# Nanobody recognition of a helical site on a Roseobacter LprI-like protein

The site on this lysozyme inhibitor LprI-like N-terminal domain-containing protein from Roseobacter is built from helices that mix charged, polar and hydrophobic side chains. A binder must cover the nonpolar surface without stranding the neighbouring charges, which are costly to strip of water. The binder here is a 117-residue nanobody. All structures and outcomes below are model predictions, not experimental findings.

Target sequence: MDDRARLSSRIGAYCALILALCSPTSAQDLDCEDPVTQVEMTGCAGLAAEAADADLNAVWKDAIAVARARDATDQSTAPASEDILRGAQRSWIAFRDQACSAEATIARGGTMANQLFLTCLERLTLRRTEDLRLFAMTN

Starting nanobody: QVQLVESGGGLVQAGDSLRLSCAASGRAFIFYDMGWFRQAPGKERERVASIKSVGGSTDYADSVKGRFTISRDNAKRTLYLQMNTLKPEDTAVYYCAAFDYLGDDYWGQGTQVTVSS

Structure prediction before any mutation:
Amino acid sequence: MDDRARLSSRIGAYCALILALCSPTSAQDLDCEDPVTQVEMTGCAGLAAEAADADLNAVWKDAIAVARARDATDQSTAPASEDILRGAQRSWIAFRDQACSAEATIARGGTMANQLFLTCLERLTLRRTEDLRLFAMTN
Amino acid sequence: QVQLVESGGGLVQAGDSLRLSCAASGRAFIFYDMGWFRQAPGKERERVASIKSVGGSTDYADSVKGRFTISRDNAKRTLYLQMNTLKPEDTAVYYCAAFDYLGDDYWGQGTQVTVSS
């Protein structure tokens, strides 16, 4: 409910049809079991980071629901559990981006820098997802 | 945490085309849903088009369907708006926006588009 105004302003309604004038190109023809070029390796790292992020977003919904449930039954606590959890997640996003930027400097000037950044994003996102899963296990 | 800078606005004649660009700072560009918004003088800001981070699905305001196309280039960290068949009603400041799953939004400074008859 509280996100309705932001969702409306985003209009995240994924619409029914992708009306490309056709991009008949198969946009991602990656073989991620055996990537051999830097373009393939970076592309596959991007796909893995996207998958990790999708998992994080799903677990985030569970974690925020748990925090809200605690707030609904706890009349004495301020600040609310939801607010604390959101603040932590904002700080984690800032950390992730900076930490992975720092890690990518190992390959500064080279073609691997983007791959290292994306691999770091995946790794940190998988770790955070597990921490949020534990948080959502309130027992 | 992304900074956004729009470019490509200007003064054009009705019926002309323009392409707006939005450069994003930060390498985590791939995680943001993005959109173009506009604000005409004396009016509220309105959504023009949006594109999702995953799957790339797009959505458009009725007033621009068939004329405008949103796209993104993740390698260049750039969002685009191709505006065809421009009308005087399209005159506005156009803003690029990015959205995360926490409900936070990030906005550029805007670029002016003026369509004269």
């Amino acid at each position: 409910m509280d996100d309705r105004a932001r969702l409306s302003s985003r209009i995240g309604a994924y619409c029914a049809l992708i009306l490309a004038l056709c991009s008949p190109t198969s946009a991602q023809d990656l073989d991620c079991e055996d990537p051999v070029t830097q373009v393939e390796m970076t592309g596959c790292a991007g796909l893995a980071a996207e998958a990790a992020d999708a998992d994080l977003n799903a677990v985030w919904k569970d974690a925020i629901a748990v925090a809200r449930a605690r707030d609904a039954t706890d009349q004495s606590t301020a600040p609310a559990s939801e607010d604390i959890l959101r603040g932590a997640q904002r700080s984690w996003i800032a950390f992730r981006d900076q930490a992975c930027s720092a890690e990518a400097t190992i390959a500064r000037g080279g073609t691997m820098a983007n791959q290292l950044f994306l691999t770091c994003l995946e790794r940190l996102t998988l770790r955070r997802t597990e921490d949020l899963r534990l948080f959502a296990m309130t027992n | 945490q992304v900074q956004l800078v729009e470019s490509g606005g200007g003064l054009v004649q009705a019926g002309d085309s323009l392409r707006l660009s939005c450069a994003a700072s930060g390498r985590a560009f791939i995680f943001y849903d993005m959109g173009w918004f506009r604000q005409a003088p004396g009016k509220e800001r309105e959504r023009v088009a949006s594109i999702k981070s995953v799957g790339g699905s797009t959505d458009y305001a009725d007033s621009v369907k068939g004329r405008f196309t949103i796209s993104r280039d993740n390698a260049k960290r750039t969002l685009y708006l191709q505006m065809n068949t421009l009308k005087p009603e399209d005159t506005a400041v156009y803003y690029c926006a990015a959205f995360d799953y926490l409900g936070d939004d990030y906005w550029g400074q805007g670029t002016q588009v003026t369509v004269s008859s």

Numbering is sequential along each chain and follows no antibody scheme. Each mutant is built on, and compared with, the parent sequence, meaning the best design up to that point.

At the start, the binder's CDR1 loop meets the target through Arg27 and Phe31. In CDR3, Tyr101 and Leu102 lie against target Trp60, and Asp104 forms a salt bridge with target Arg90.

## CDR1 and CDR2 contacts

Phe31→Tyr in CDR1 is predicted to be strongly affinity-reducing. The parent's phenylalanine packs against target Ala49, Asp53, Arg96 and Leu121, whereas the mutant yields no reliable pose. The added hydroxyl may lack room or a hydrogen-bonding partner.

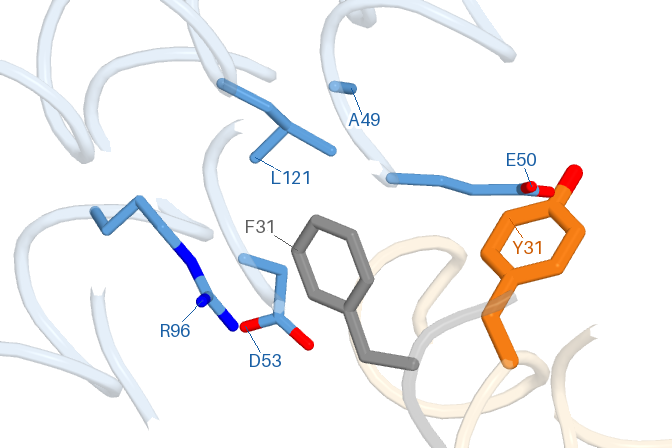
Phe31→Tyr overlaid on the parent pose near target Ala49, Asp53, Arg96 and Leu121, with the old side chain gray, the new one orange and target residues blue. These views use one predicted model apiece and draw its polar contacts as dashes; the description keeps to bonds found in a majority of the models.

Against the target, the mutant combining Ala28→Thr in CDR1 and Val54→Lys in CDR2 is predicted to outperform the parent sequence. Ala28 only grazes the surface, while threonine hydrogen-bonds to target Asp97 and packs against it, Phe117 and Leu121. Val54 has no stable contact, while lysine lies along target Asp53 and Ala54 and forms a salt bridge with the aspartate. The pose shifts, and binder Tyr101 gains packing on target Gln89. Both new residues complement an acidic group, so either may contribute. Both are carried forward.

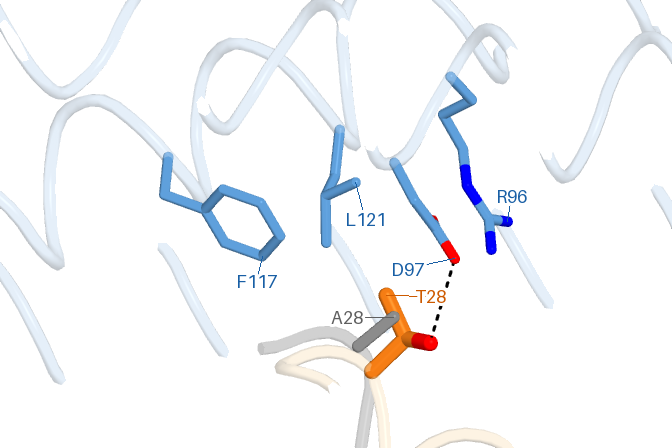
Ala28→Thr with target Arg96, Asp97, Phe117 and Leu121.

## Packing across the three loops

Lys54→Tyr together with Leu102→Met likely means worse binding, according to the prediction. Tyrosine gives up the salt bridge and packs on target Glu50 instead. Methionine keeps the leucine's contacts with target Trp60, Gln89 and Ile93 and the backbone hydrogen bond to Arg86, but loses Arg90. Binder Tyr101 also loses its packing on Gln89 and Ile93. Lost charge pairing and looser CDR3 packing are both plausible causes.

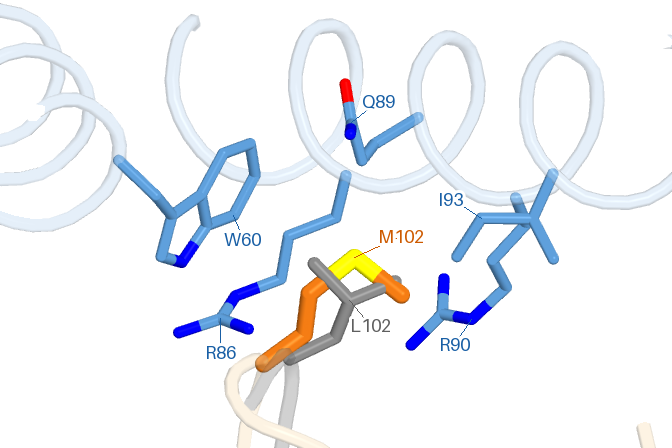
Leu102→Met with target Trp60, Arg86, Gln89, Arg90 and Ile93.

Phe31→Ile with Tyr101→Asp strongly disfavors predicted binding, and no pose can be assigned with confidence. In the parent, Phe31 reaches target Leu121 and its neighbours, while Tyr101 packs on target Leu56, Asn57, Trp60, Gln89 and Ile93 and hydrogen-bonds to Gln89. Both rings are removed, and a carboxylate probably suits the partly nonpolar Trp60 patch poorly, but the two effects cannot be separated.

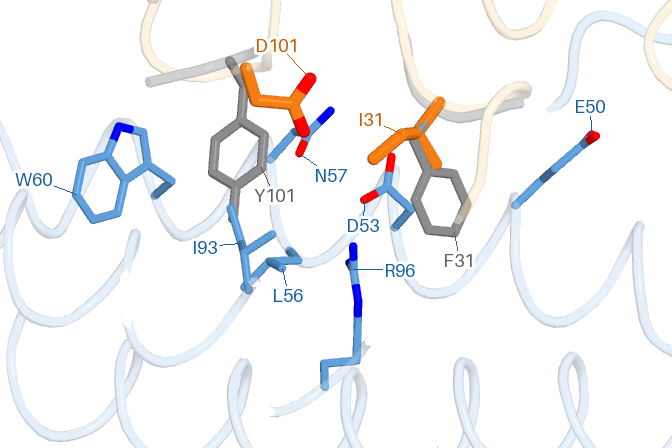
Tyr101→Asp and Phe31→Ile overlaid on the parent pose near target Asp53, Leu56, Trp60, Ile93 and Arg96.

Modeling suggests that, upon Ile30→Phe in CDR1, the binder gains affinity. Isoleucine only brushes target Glu50 and Leu118, whereas phenylalanine packs on both and reaches Leu121. The larger ring appears to cover hydrophobic surface that was previously underused. The pose adjusts, and the binder's framework Gln1 gains a hydrogen bond to the backbone of target Arg90. Phe30 joins the parent sequence.

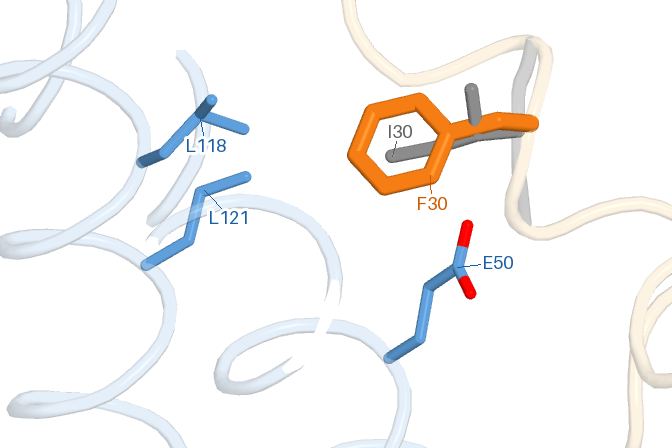
Ile30→Phe near target Glu50, Leu118 and Leu121, with the old binder overlaid on the new pose.

## Loop positions around the contact surface

Asp105→Thr in CDR3 is predicted to be affinity-neutral. Neither residue holds a contact with the target, so the charge appears dispensable, although the pose moves. Asp105 stays.

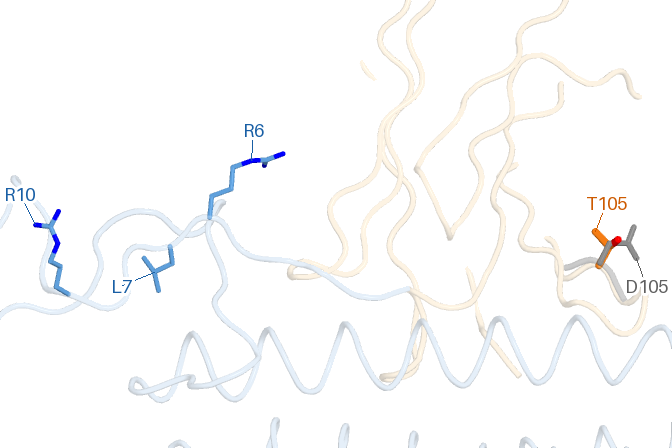
Asp105→Thr with target Arg6, Leu7 and Arg10.

The CDR2 mutant Ser57→Asp performs on par with the parent sequence in the model. The pose shifts, but neither serine nor aspartate finds a steady partner on the target. The mutation is not retained.

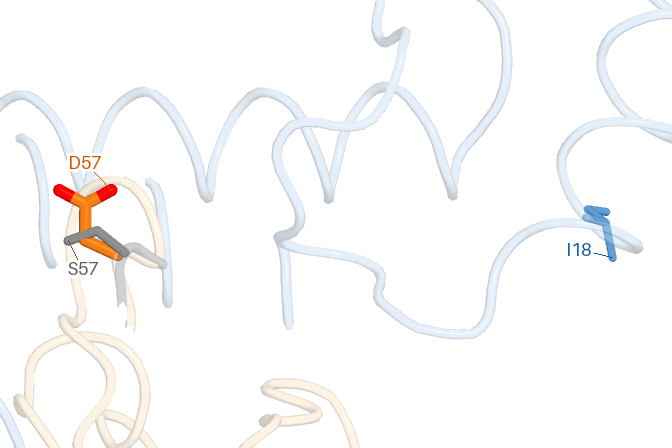
Ser57→Asp with target Ile18.

For Met34→Ala in CDR1, the prediction is better binding. Neither side chain engages the target, so the contacts do not explain the gain. Position 34 usually points into the nanobody core, and a smaller residue might let the loop settle differently, consistent with the change in pose. Ala34 is carried forward.

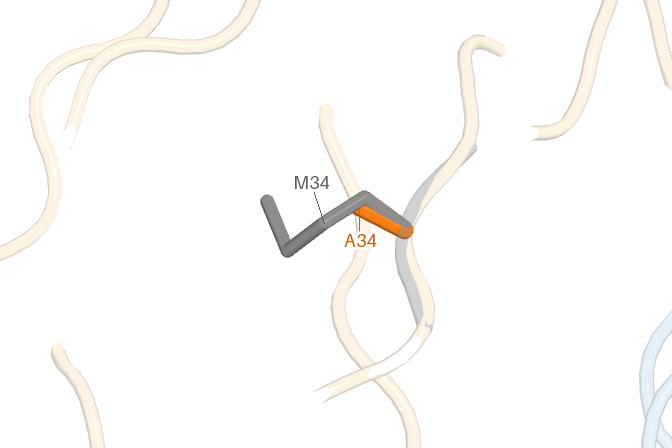
Met34→Ala with the old binder overlaid on the new pose and no target residue close enough to draw.

Asp59→Glu in CDR2 has a neutral influence on predicted binding. The mutation lengthens the side chain and preserves its charge, and neither form makes a lasting target contact. The parent sequence is unchanged.

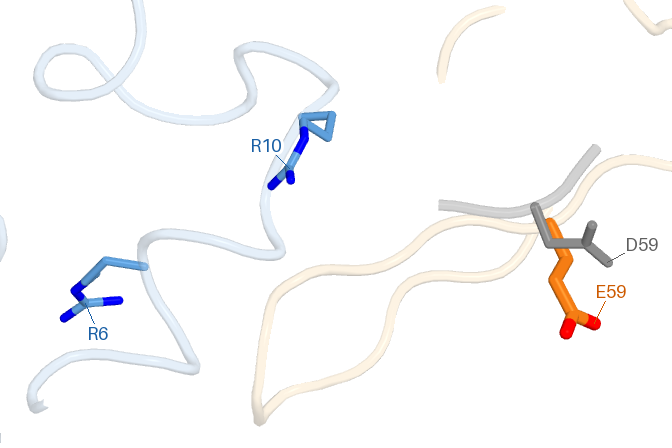
Asp59→Glu with target Arg6 and Arg10.

## Side chains along the target helices

Modeling suggests that, upon Lys54→Ile, the binder loses much of its affinity. No credible pose remains, and isoleucine cannot reproduce the lysine's salt bridge to target Asp53. This supports a role for the positive charge. The starting design adopts a pose with valine here, however, so the missing charge may not explain the whole loss.

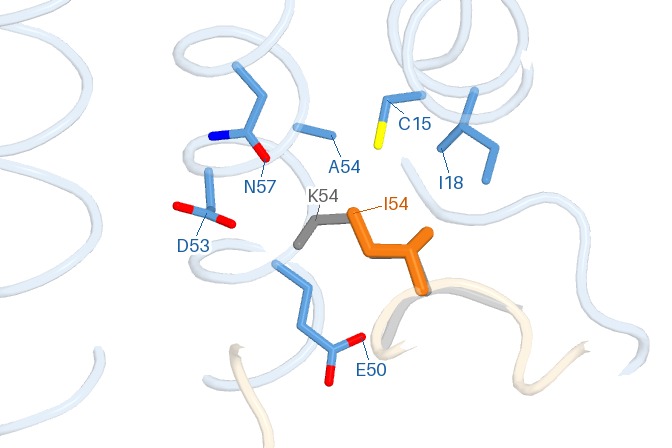
Lys54→Ile overlaid on the parent pose near target Glu50, Asp53, Ala54 and Asn57.

Phe30→Ile with Tyr101→Trp is predicted to be severely affinity-reducing, and the complex has no dependable pose. The first mutation undoes the ring that packs on target Glu50, Leu118 and Leu121. The second puts a bulkier ring, without the hydroxyl, into the site between target Leu56, Trp60 and Gln89. Earlier designs accommodate Ile30, which casts suspicion on the tryptophan, but this mutant does not isolate it.

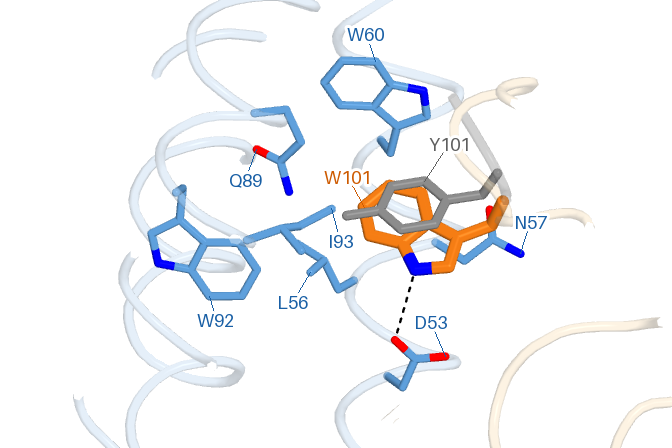
Tyr101→Trp with target Leu56, Asn57, Trp60, Gln89, Trp92 and Ile93.

Against the target, the CDR1 mutant Arg27→Lys is predicted to match the parent sequence. Lysine keeps the packing on target Phe117 but loses the arginine's hydrogen bond to Asn114, and the pose shifts. That bond therefore seems to contribute little. Arg27 stays.

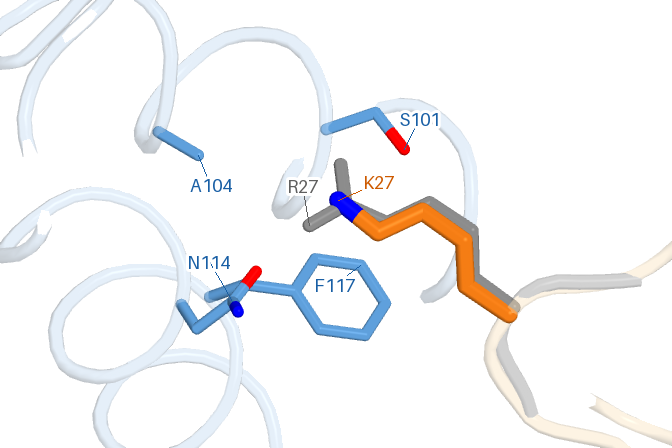
Arg27→Lys with target Ser101, Ala104, Asn114 and Phe117.

For Asp33→Tyr in CDR1 with Leu102→Val, the prediction is far worse binding, with no trustworthy pose. Asp33 has no stable target contact in the parent, whereas Leu102 packs on target Trp60, Gln89, Arg90 and Ile93. Valine may be too short to span that surface, or the new tyrosine may crowd the loops.

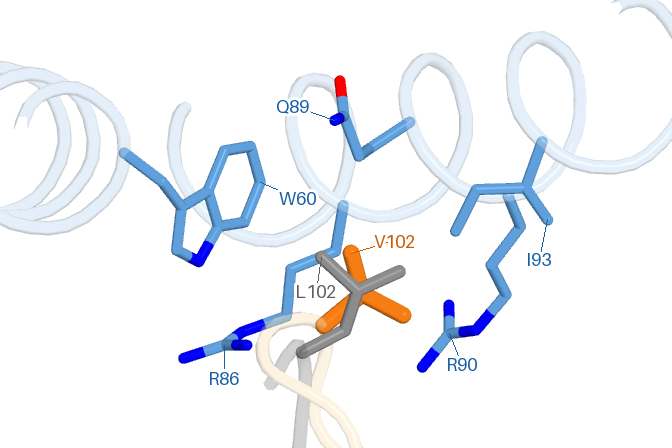
Leu102→Val with target Trp60, Arg86, Gln89, Arg90 and Ile93.

## The CDR3 loop

Tyr101→Phe disfavors binding in the model. Without the hydroxyl, the hydrogen bond to target Gln89 disappears and the pose changes. The ring keeps target Asn57 and Trp60 and picks up Lys61, but leaves Leu56, Gln89 and Ile93. The hydroxyl probably holds the ring in register as well as supplying a bond.

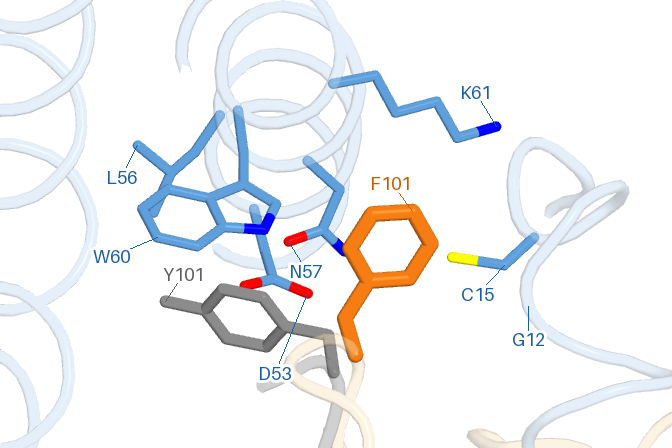
Tyr101→Phe with target Leu56, Asn57, Trp60 and Lys61.

Modeling suggests that, upon Asp105→Gly, the binder retains its affinity. The pose moves, but glycine, like aspartate and threonine, makes no steady target contact. The position appears permissive, and the parent sequence stands.

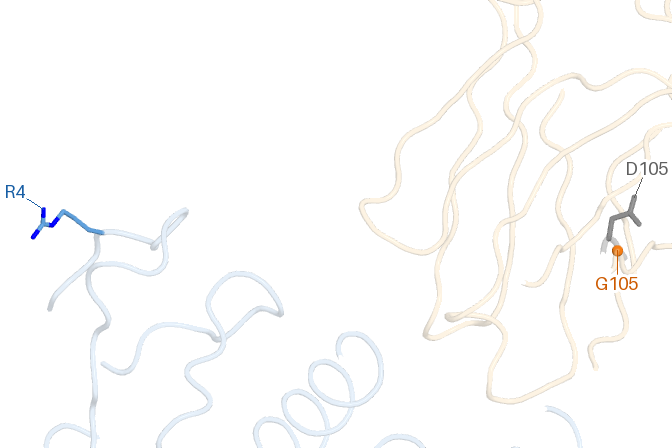
Asp105→Gly with target Arg4.

Leu102→Tyr is predicted to be strongly affinity-reducing. The tyrosine keeps target Trp60, Gln89, Ile93 and the backbone bond to Arg86, trades Arg90 for Leu56, and hydrogen-bonds to Asn57. In the shifted pose, however, binder Tyr101 loses both its packing on Leu56 and its bond to Gln89, and binder Lys54 no longer packs on Asp53. The larger ring appears to gain its contacts by displacing more valuable ones.

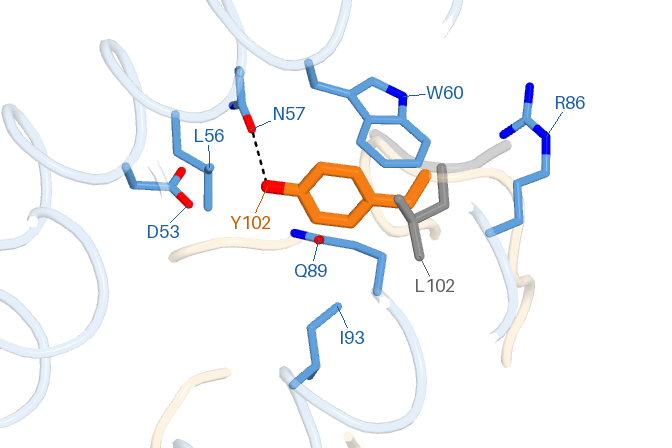
Leu102→Tyr with target Leu56, Asn57, Trp60, Arg86, Gln89 and Ile93.

## The assembled interface

The best design carries Ala28→Thr, Ile30→Phe, Met34→Ala and Val54→Lys. It is predicted to bind far better than the starting nanobody, and its modelled interface is of moderate confidence.

Final nanobody: QVQLVESGGGLVQAGDSLRLSCAASGRTFFFYDAGWFRQAPGKERERVASIKSKGGSTDYADSVKGRFTISRDNAKRTLYLQMNTLKPEDTAVYYCAAFDYLGDDYWGQGTQVTVSS

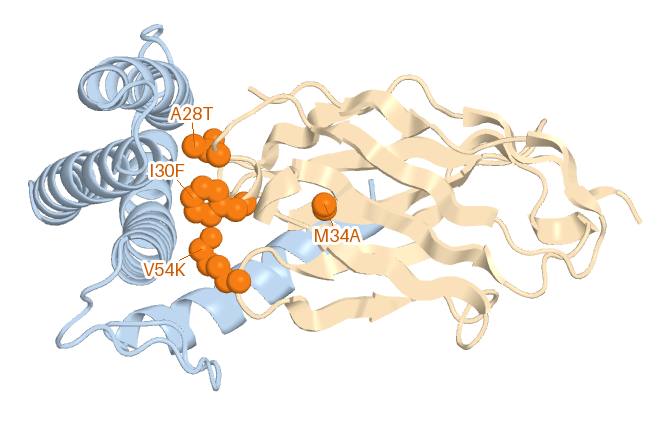
The final complex, with the target pale blue, the binder pale orange and side chains that differ from the start as orange spheres.

The predictions favor two packed regions supported by polar contacts. In CDR1, phenylalanines at binder positions 30 and 31 cover the surface around target Leu121, beside a threonine at 28 that hydrogen-bonds to target Asp97. In CDR3, tyrosine at 101 and leucine at 102 cover target Trp60 and Ile93, with the tyrosine bonded to Gln89. Lysine at binder position 54 pairs with target Asp53. Binder Asp104 keeps its salt bridge to target Arg90, though its importance is untested.

Alanine is favored over methionine at binder position 34, presumably indirectly. Position 27 accepts arginine or lysine, and 57, 59 and 105 tolerate the substitutions tried. The predictions argue against adding a hydroxyl at 31, removing the one at 101, replacing Lys54 with a hydrophobic residue, or placing at 102 a ring that disturbs its neighbour.